# Side-chain swaps in a minibinder against an OsmC family peroxiredoxin

The target is an OsmC family peroxiredoxin from Actinophytocola, possibly one domain of a longer protein. The site is a face of β-strands with neighboring loops, which an 89-residue minibinder meets mainly through its third and fourth helices. All structures and outcomes here are computed, and none has been tested in the laboratory.

Target sequence: MANSTTRTVEVAVDPGEALFDAADEHGHHVHMDLGGKIGRPNGRAVAARDLLLMALAGCSGASFVAELRRRGKVPRALHVTVTGAPATTRPAVFRAIAMHLAVSGDDLDEESLTAAAHACHGDCSVHATLSHVADITTTYEVVGAPLPTGGRS

Starting binder sequence: SKEKKEAIQQLIQELADSDIEDLDEIRAIGVEILDKIADNFAYLSKKTLLYKQALDNIKNAKSKDTVVAVLTLMLNIAARREAEAEARQ

The predicted pose of the binder on its target:
Amino acid sequence: MANSTTRTVEVAVDPGEALFDAADEHGHHVHMDLGGKIGRPNGRAVAARDLLLMALAGCSGASFVAELRRRGKVPRALHVTVTGAPATTRPAVFRAIAMHLAVSGDDLDEESLTAAAHACHGDCSVHATLSHVADITTTYEVVGAPLPTGGRS
Amino acid sequence: SKEKKEAIQQLIQELADSDIEDLDEIRAIGVEILDKIADNFAYLSKKTLLYKQALDNIKNAKSKDTVVAVLTLMLNIAARREAEAEARQ
């Protein structure tokens, strides 16, 4: 497990296109499209505000799985859905965020799931950071195993 | 159908756009809308754990924005589960 260190990311911005290329310290890239801010069509890449919600979903999902694993539970799959309600005043801050965790796996009892849902606040730095500005609510459910991918037989 | 999802989404939007400031009133309207979702989508019926979680979140909400976010998410999940159940048949 890596030690906690200062994190640095870089974003190269093409101001004429409002296209953004962000990279972490290890060369992993995320592309963003903010063309709507300069009167161009959106849709070539993710919007920055949605990337914020994706970061919450990813960090919280990892904390959820880690707590289940600490309890000896290994889920088969996890799907995280995050809905942000922006404030009606400017700036349109996400003051409320709802998060839903759909998990599949064996032996997922309510005590373990409740603990995993609570671990998001204690073990997810993104959740803790956003909690300074947003009320983050959490729901979860156990879902059936994913259907097998279609095969040739 | 899509019609029932759209009708409930409109109720959520009406709450969001309202100027209601009384938190108890906001919570009561939120519960009414949650109950409409539960009445229209079996996967969020009042006996489900998911309904009980959503109800608790709404009853403890400290803002209209929280109620709107919870309701929007629950409606989308309920509609998605219905579509998934239809696909399995």

Each design is built on and compared with the working design, the best so far. All swaps are in the binder, and target residues are identified as such.

## Design 1: alanine in place of Leu49 and Ile77, arginine in place of Ala69, lysine in place of Arg88

These swaps are predicted to destabilize the complex severely, and no reliable binding arrangement emerges. In the starting design, helix 4 rests Ala69 against target Ala96 and Ile77 against target His100. Arginine may crowd the first spot while alanine underfills the second. The starting design stays.

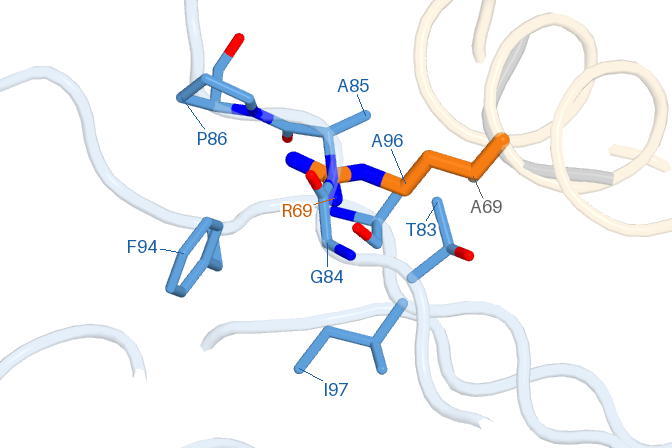
Arginine (orange) in place of Ala69 (gray), overlaid on the starting pose near target Thr83, Ala85 and Ala96 (blue). These views use one predicted model apiece and draw its polar contacts as dashes; a bond that most other predictions lack is treated as absent in the text.

## Design 2: phenylalanine in place of Asp65, asparagine in place of Leu73

Computed binding goes up. Asp65 only grazed the target, whereas the phenylalanine ring lies against target Pro86, Ala87 and Arg95. Leu73 made nonpolar contacts across the strands; asparagine hydrogen-bonds to target Thr83 and the backbone of target Thr81 and Ala98. Either helix 4 swap could be responsible, and both enter the working design.

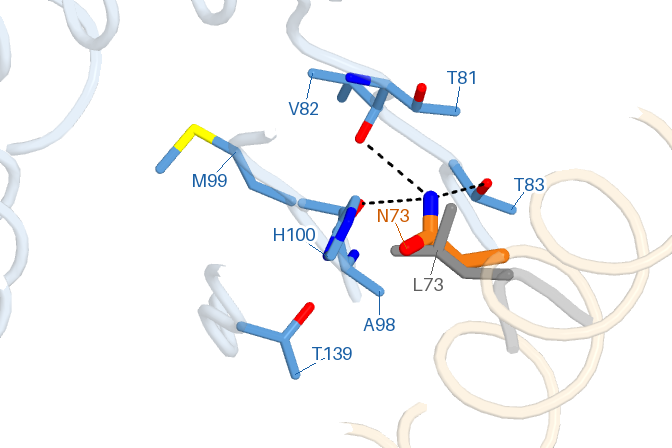
Asparagine in place of Leu73, with target Thr81, Thr83 and Ala98.

## Design 3: methionine in place of Phe65, serine in place of Thr66, glycine in place of Ala69

The combination is predicted to be very damaging. Serine keeps the hydrogen bond to target Asp135, but methionine trades the ring's contacts for target Ala85 alone, and glycine loses the fit against target Ala96. Thinner packing, and perhaps a floppier helix, may explain the loss. The working design stands.

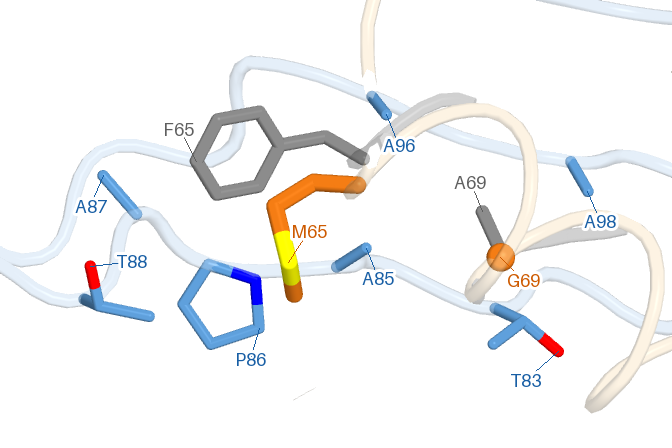
Methionine in place of Phe65 and glycine in place of Ala69, with target Ala85, Pro86 and Ala96.

## Design 4: isoleucine in place of Leu49, alanine in place of Leu50, asparagine in place of Ile77

This set is predicted to stabilize the complex. On helix 3, Ile49 gains contact with target Tyr140, while Ala50 gives up most of leucine's hold on target His100 and Thr139. Asn77 keeps isoleucine's contacts with target Thr81 and His100 and adds a hydrogen bond to that threonine. The gains apparently outweigh the losses, which include binder Tyr43's bond to target Glu141. All three swaps carry forward.

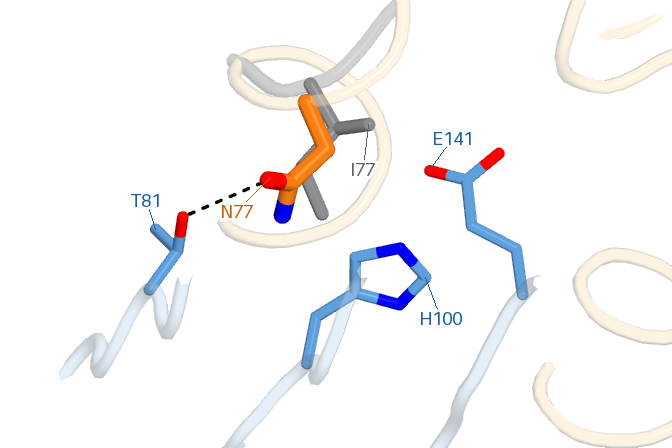
Asparagine in place of Ile77, with target Thr81 and His100.

## Design 5: isoleucine in place of Val70, methionine in place of Asn73, glutamine in place of Arg88

Computed binding goes down sharply, so the design is dropped. Isoleucine touches target Thr137 just as valine did, and glutamine loses arginine's contacts with the target's tail. Methionine spreads across the strands but cannot replace asparagine's hydrogen bonds, a plausible cause of the decline.

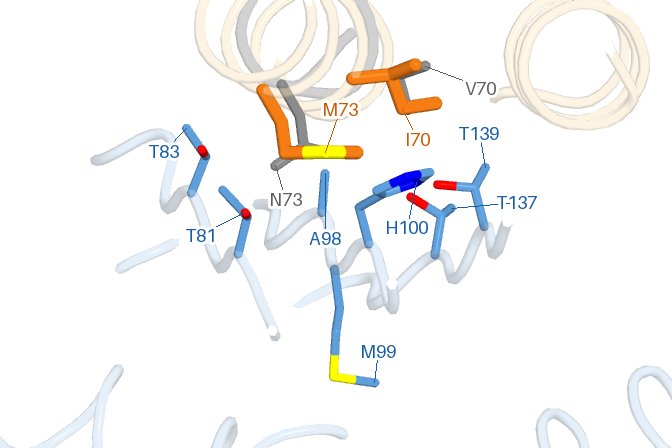
Methionine in place of Asn73 and isoleucine in place of Val70, with target Thr81, Ala98 and Thr137.

## Design 6: phenylalanine in place of both Arg80 and Arg81

The pair is predicted to be tolerated, with no real change. Phe80 meets target His79 as arginine did. Phe81 gives up a salt bridge to target Glu141, keeps target Val143 and adds target His79 and Ala102, while the backbone of binder residues 49 and 50 now bonds to that glutamate. The trade seems even, and the working design keeps its arginines.

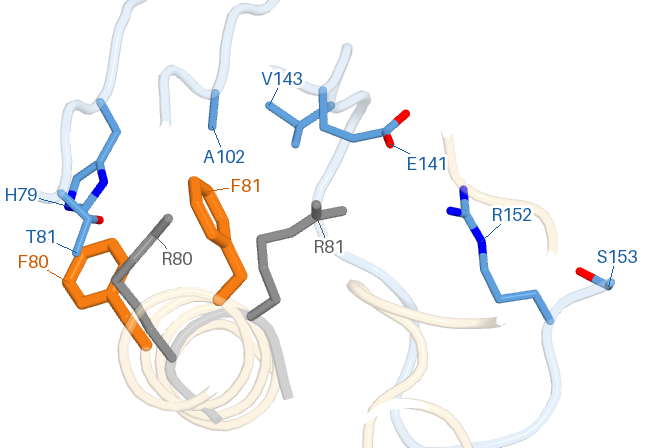
Phenylalanine in place of Arg80 and Arg81, with target His79, Ala102, Glu141 and Val143.

## Design 7: leucine in place of Ala69, asparagine in place of Arg80

A large destabilization is predicted, with no dependable placement of the binder. Leucine may be too bulky where Ala69 meets target Ala96, although Arg80's contact with target His79 is also at stake. Neither swap is kept.

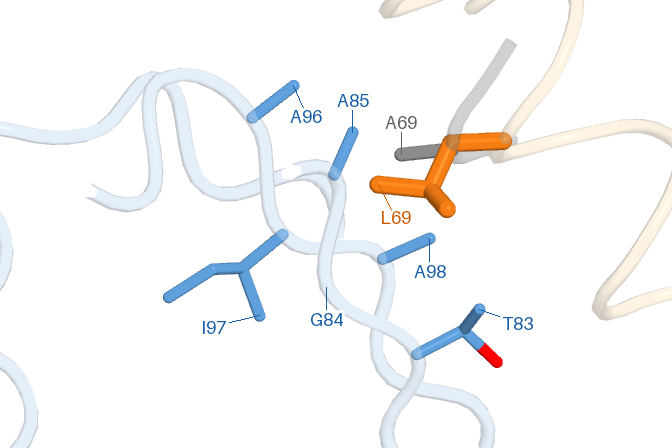
Leucine in place of Ala69, with target Thr83, Ala85 and Ala96.

## Design 8: aspartate in place of Phe65, isoleucine in place of Asn77, lysine in place of Arg80

Computed binding goes down, and the working design stays. Two swaps restore starting residues: Asp65 merely brushes the patch the ring covered, and Ile77 lacks the hydrogen bond to target Thr81. Lysine also lets go of target His79. Any of these losses could contribute.

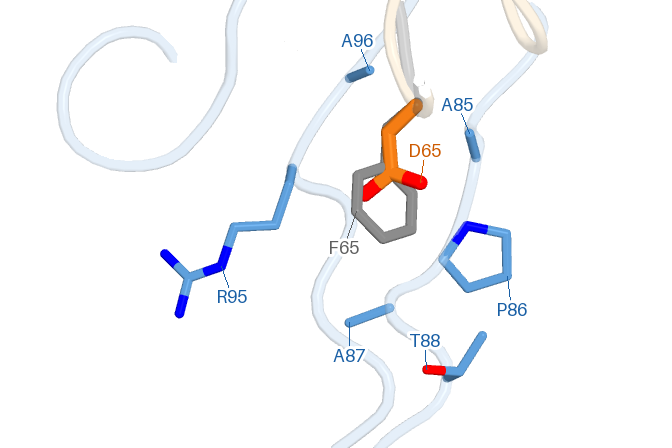
Aspartate in place of Phe65, with target Ala85, Pro86, Ala87 and Arg95.

## Design 9: isoleucine in place of Gln53, leucine in place of Ala69 and Arg80, glutamine in place of Glu84

Together these are predicted to be highly damaging, leaving the binder's position uncertain. Isoleucine cannot make Gln53's side-chain hydrogen bond from helix 3 to the backbone of target Tyr140, and leucine again enlarges position 69. The design is discarded.

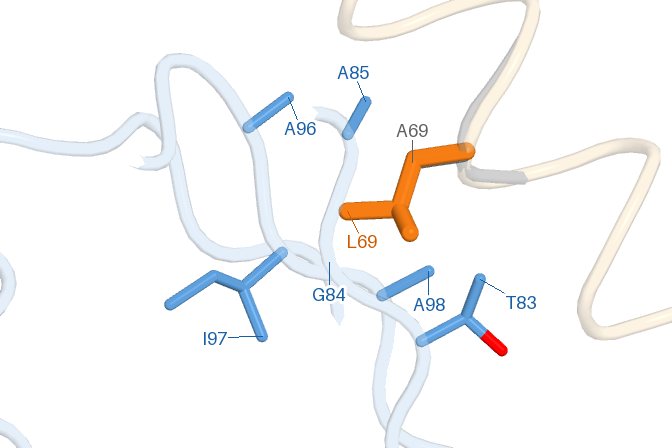
Leucine in place of Ala69, overlaid on the working design's pose near target Ala85 and Ala96.

## Design 10: tryptophan in place of Gln53, glutamate in place of Arg81

The two swaps are predicted to destabilize the complex greatly, and no convincing arrangement is found. Tryptophan may not fit where glutamine lay along target Thr139 and Tyr140. Glutamate would put a like charge beside target Glu141, arginine's former partner. The working design is unchanged.

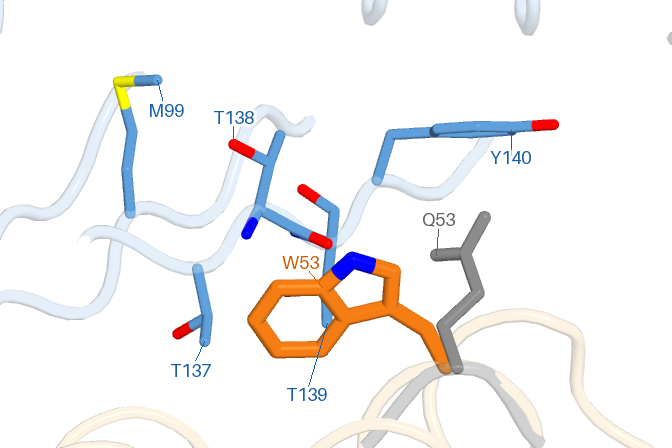
Tryptophan in place of Gln53, overlaid on the working design's pose near target Thr139 and Tyr140.

## Design 11: serine in place of Ala69, threonine in place of Asn73, tyrosine in place of Arg88

Computed binding goes down steeply, and the swaps are set aside. Serine still touches target Ala96. Threonine bonds to target Thr83 and Ala98 but misses the backbone of target Thr81, and tyrosine leaves the target's tail. These modest differences do not readily explain so large a fall.

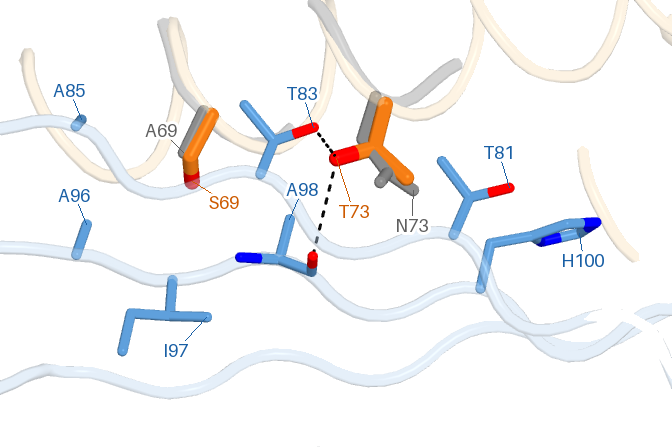
Threonine in place of Asn73 and serine in place of Ala69, with target Thr81, Thr83, Ala96 and Ala98.

## Design 12: alanine in place of Phe65, leucine in place of Asn73, isoleucine in place of Met74, lysine in place of Arg88

Heavy damage is predicted, so nothing carries forward. Alanine loses the ring's packing, Ile74 keeps target Thr139 but loses target His100, and lysine makes no lasting contact. Leucine touches more of the sheet than asparagine but forms no hydrogen bonds, suggesting that broader contact is a poor substitute for them.

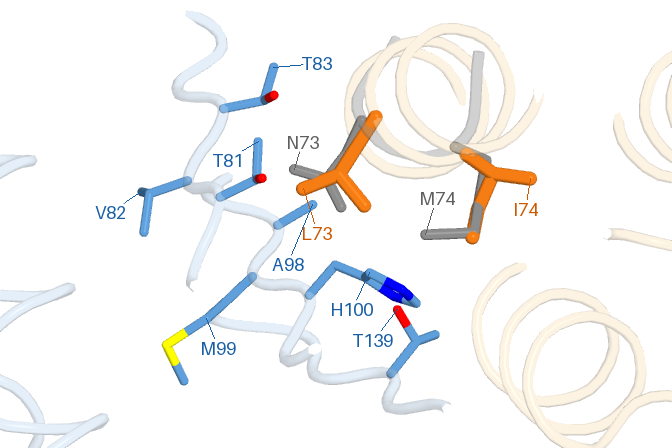
Leucine in place of Asn73 and isoleucine in place of Met74, with target Thr81, Ala98, His100 and Thr139.

## Design 13: aspartate in place of Asn73, glutamate in place of Arg80

These acidic swaps are predicted to destabilize the complex markedly and are not kept. Aspartate bonds to target Thr81 and Thr83 but loses both backbone bonds, probably because it lacks the amide's hydrogen donor. Burying its charge may cost more still. Glutamate only skims target His79.

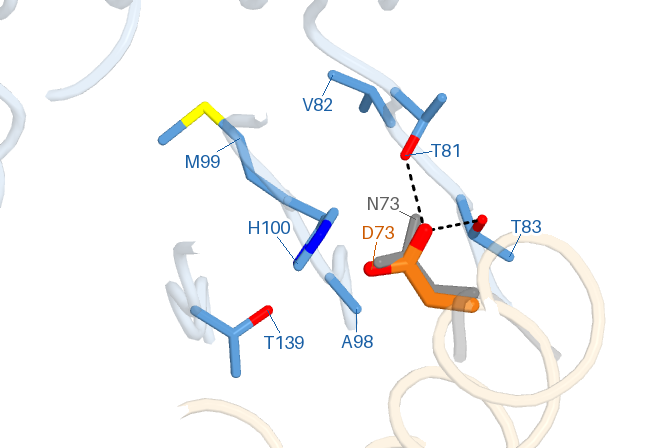
Aspartate in place of Asn73, with target Thr81, Thr83 and Ala98.

## Design 14: phenylalanine in place of Asn73 and Arg81, methionine in place of Arg80, arginine in place of Glu84

Computed binding goes down drastically, with no trustworthy model of the complex. Phe81 was tolerated in design 6, so suspicion falls more on Phe73, a bulky ring where an amide bonded to the strands. The working design remains.

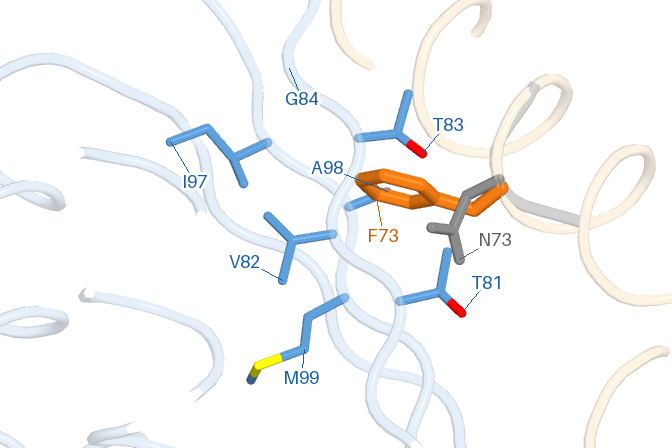
Phenylalanine in place of Asn73, overlaid on the working design's pose near target Thr81, Thr83 and Ala98.

## Design 15: serine in place of Thr48, histidine in place of Asn76, phenylalanine in place of Arg81, lysine in place of Arg88

The set is predicted to be advantageous. His76 reaches target Thr81, where asparagine made no stable contact, and Phe81 exchanges the salt bridge and target Val143 for target Ala102 and Leu147. Target Glu141 instead meets the binder's Tyr43, the backbone of Ile49 and, faintly, the loop residue Ser48. Tyr43 also bonds to target His100. Lys88 loses the target's tail, so that contact appears dispensable. No single swap can be credited, and all four are kept.

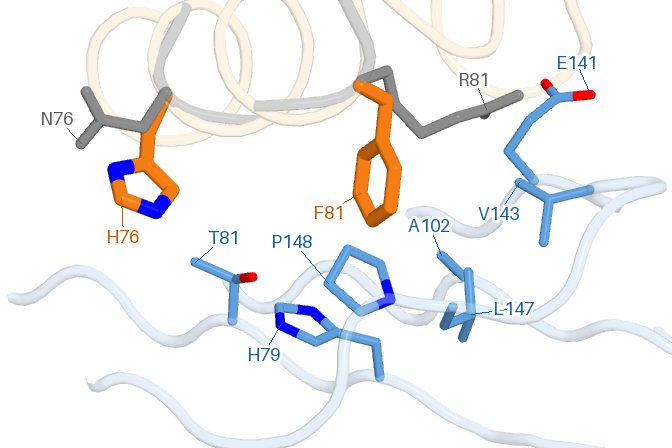
Phenylalanine in place of Arg81 and histidine in place of Asn76, with target Thr81, Ala102 and Leu147.

## The final design

Design 15, which also carries the swaps of designs 2 and 4, is the best overall. Its predicted binding is far above that of the start, and its interface is modelled with confidence.

Final binder sequence: SKEKKEAIQQLIQELADSDIEDLDEIRAIGVEILDKIADNFAYLSKKSIAYKQALDNIKNAKSKFTVVAVLTNMLHNAARFEAEAEAKQ

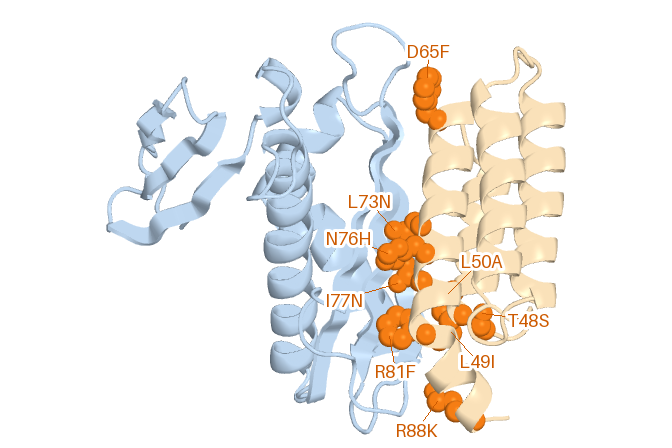
The final complex, with the target pale blue, the binder pale orange and side chains that differ from the start as orange spheres.

## What this target wants from a binder

Because swaps always came in groups, preferences at single positions are inferences. The predictions favor small polar side chains over the middle of the sheet: asparagine at binder position 73, bonding to target Thr83 and the strand backbone, and at 77, bonding to target Thr81. They favor rings toward the margins, with Phe65 on the target's Ala85 to Ala87 stretch, His76 on target Thr81 and Phe81 against target Ala102 and Leu147. Helix 3 holds the target strand from Thr137 to Glu141 through the amides of Gln53 and Asn57 and through Ile49 and Ala50. Binder Thr66 supplies a hydroxyl for target Asp135.

The predictions disfavor replacing Ala69, whether with something larger, smaller or polar, and replacing Asn73, even with threonine or aspartate. Designs that remove the ring at 65, put a bulky hydrophobic residue at 53 or place an acid at 80 or 81 also fare poorly in the models.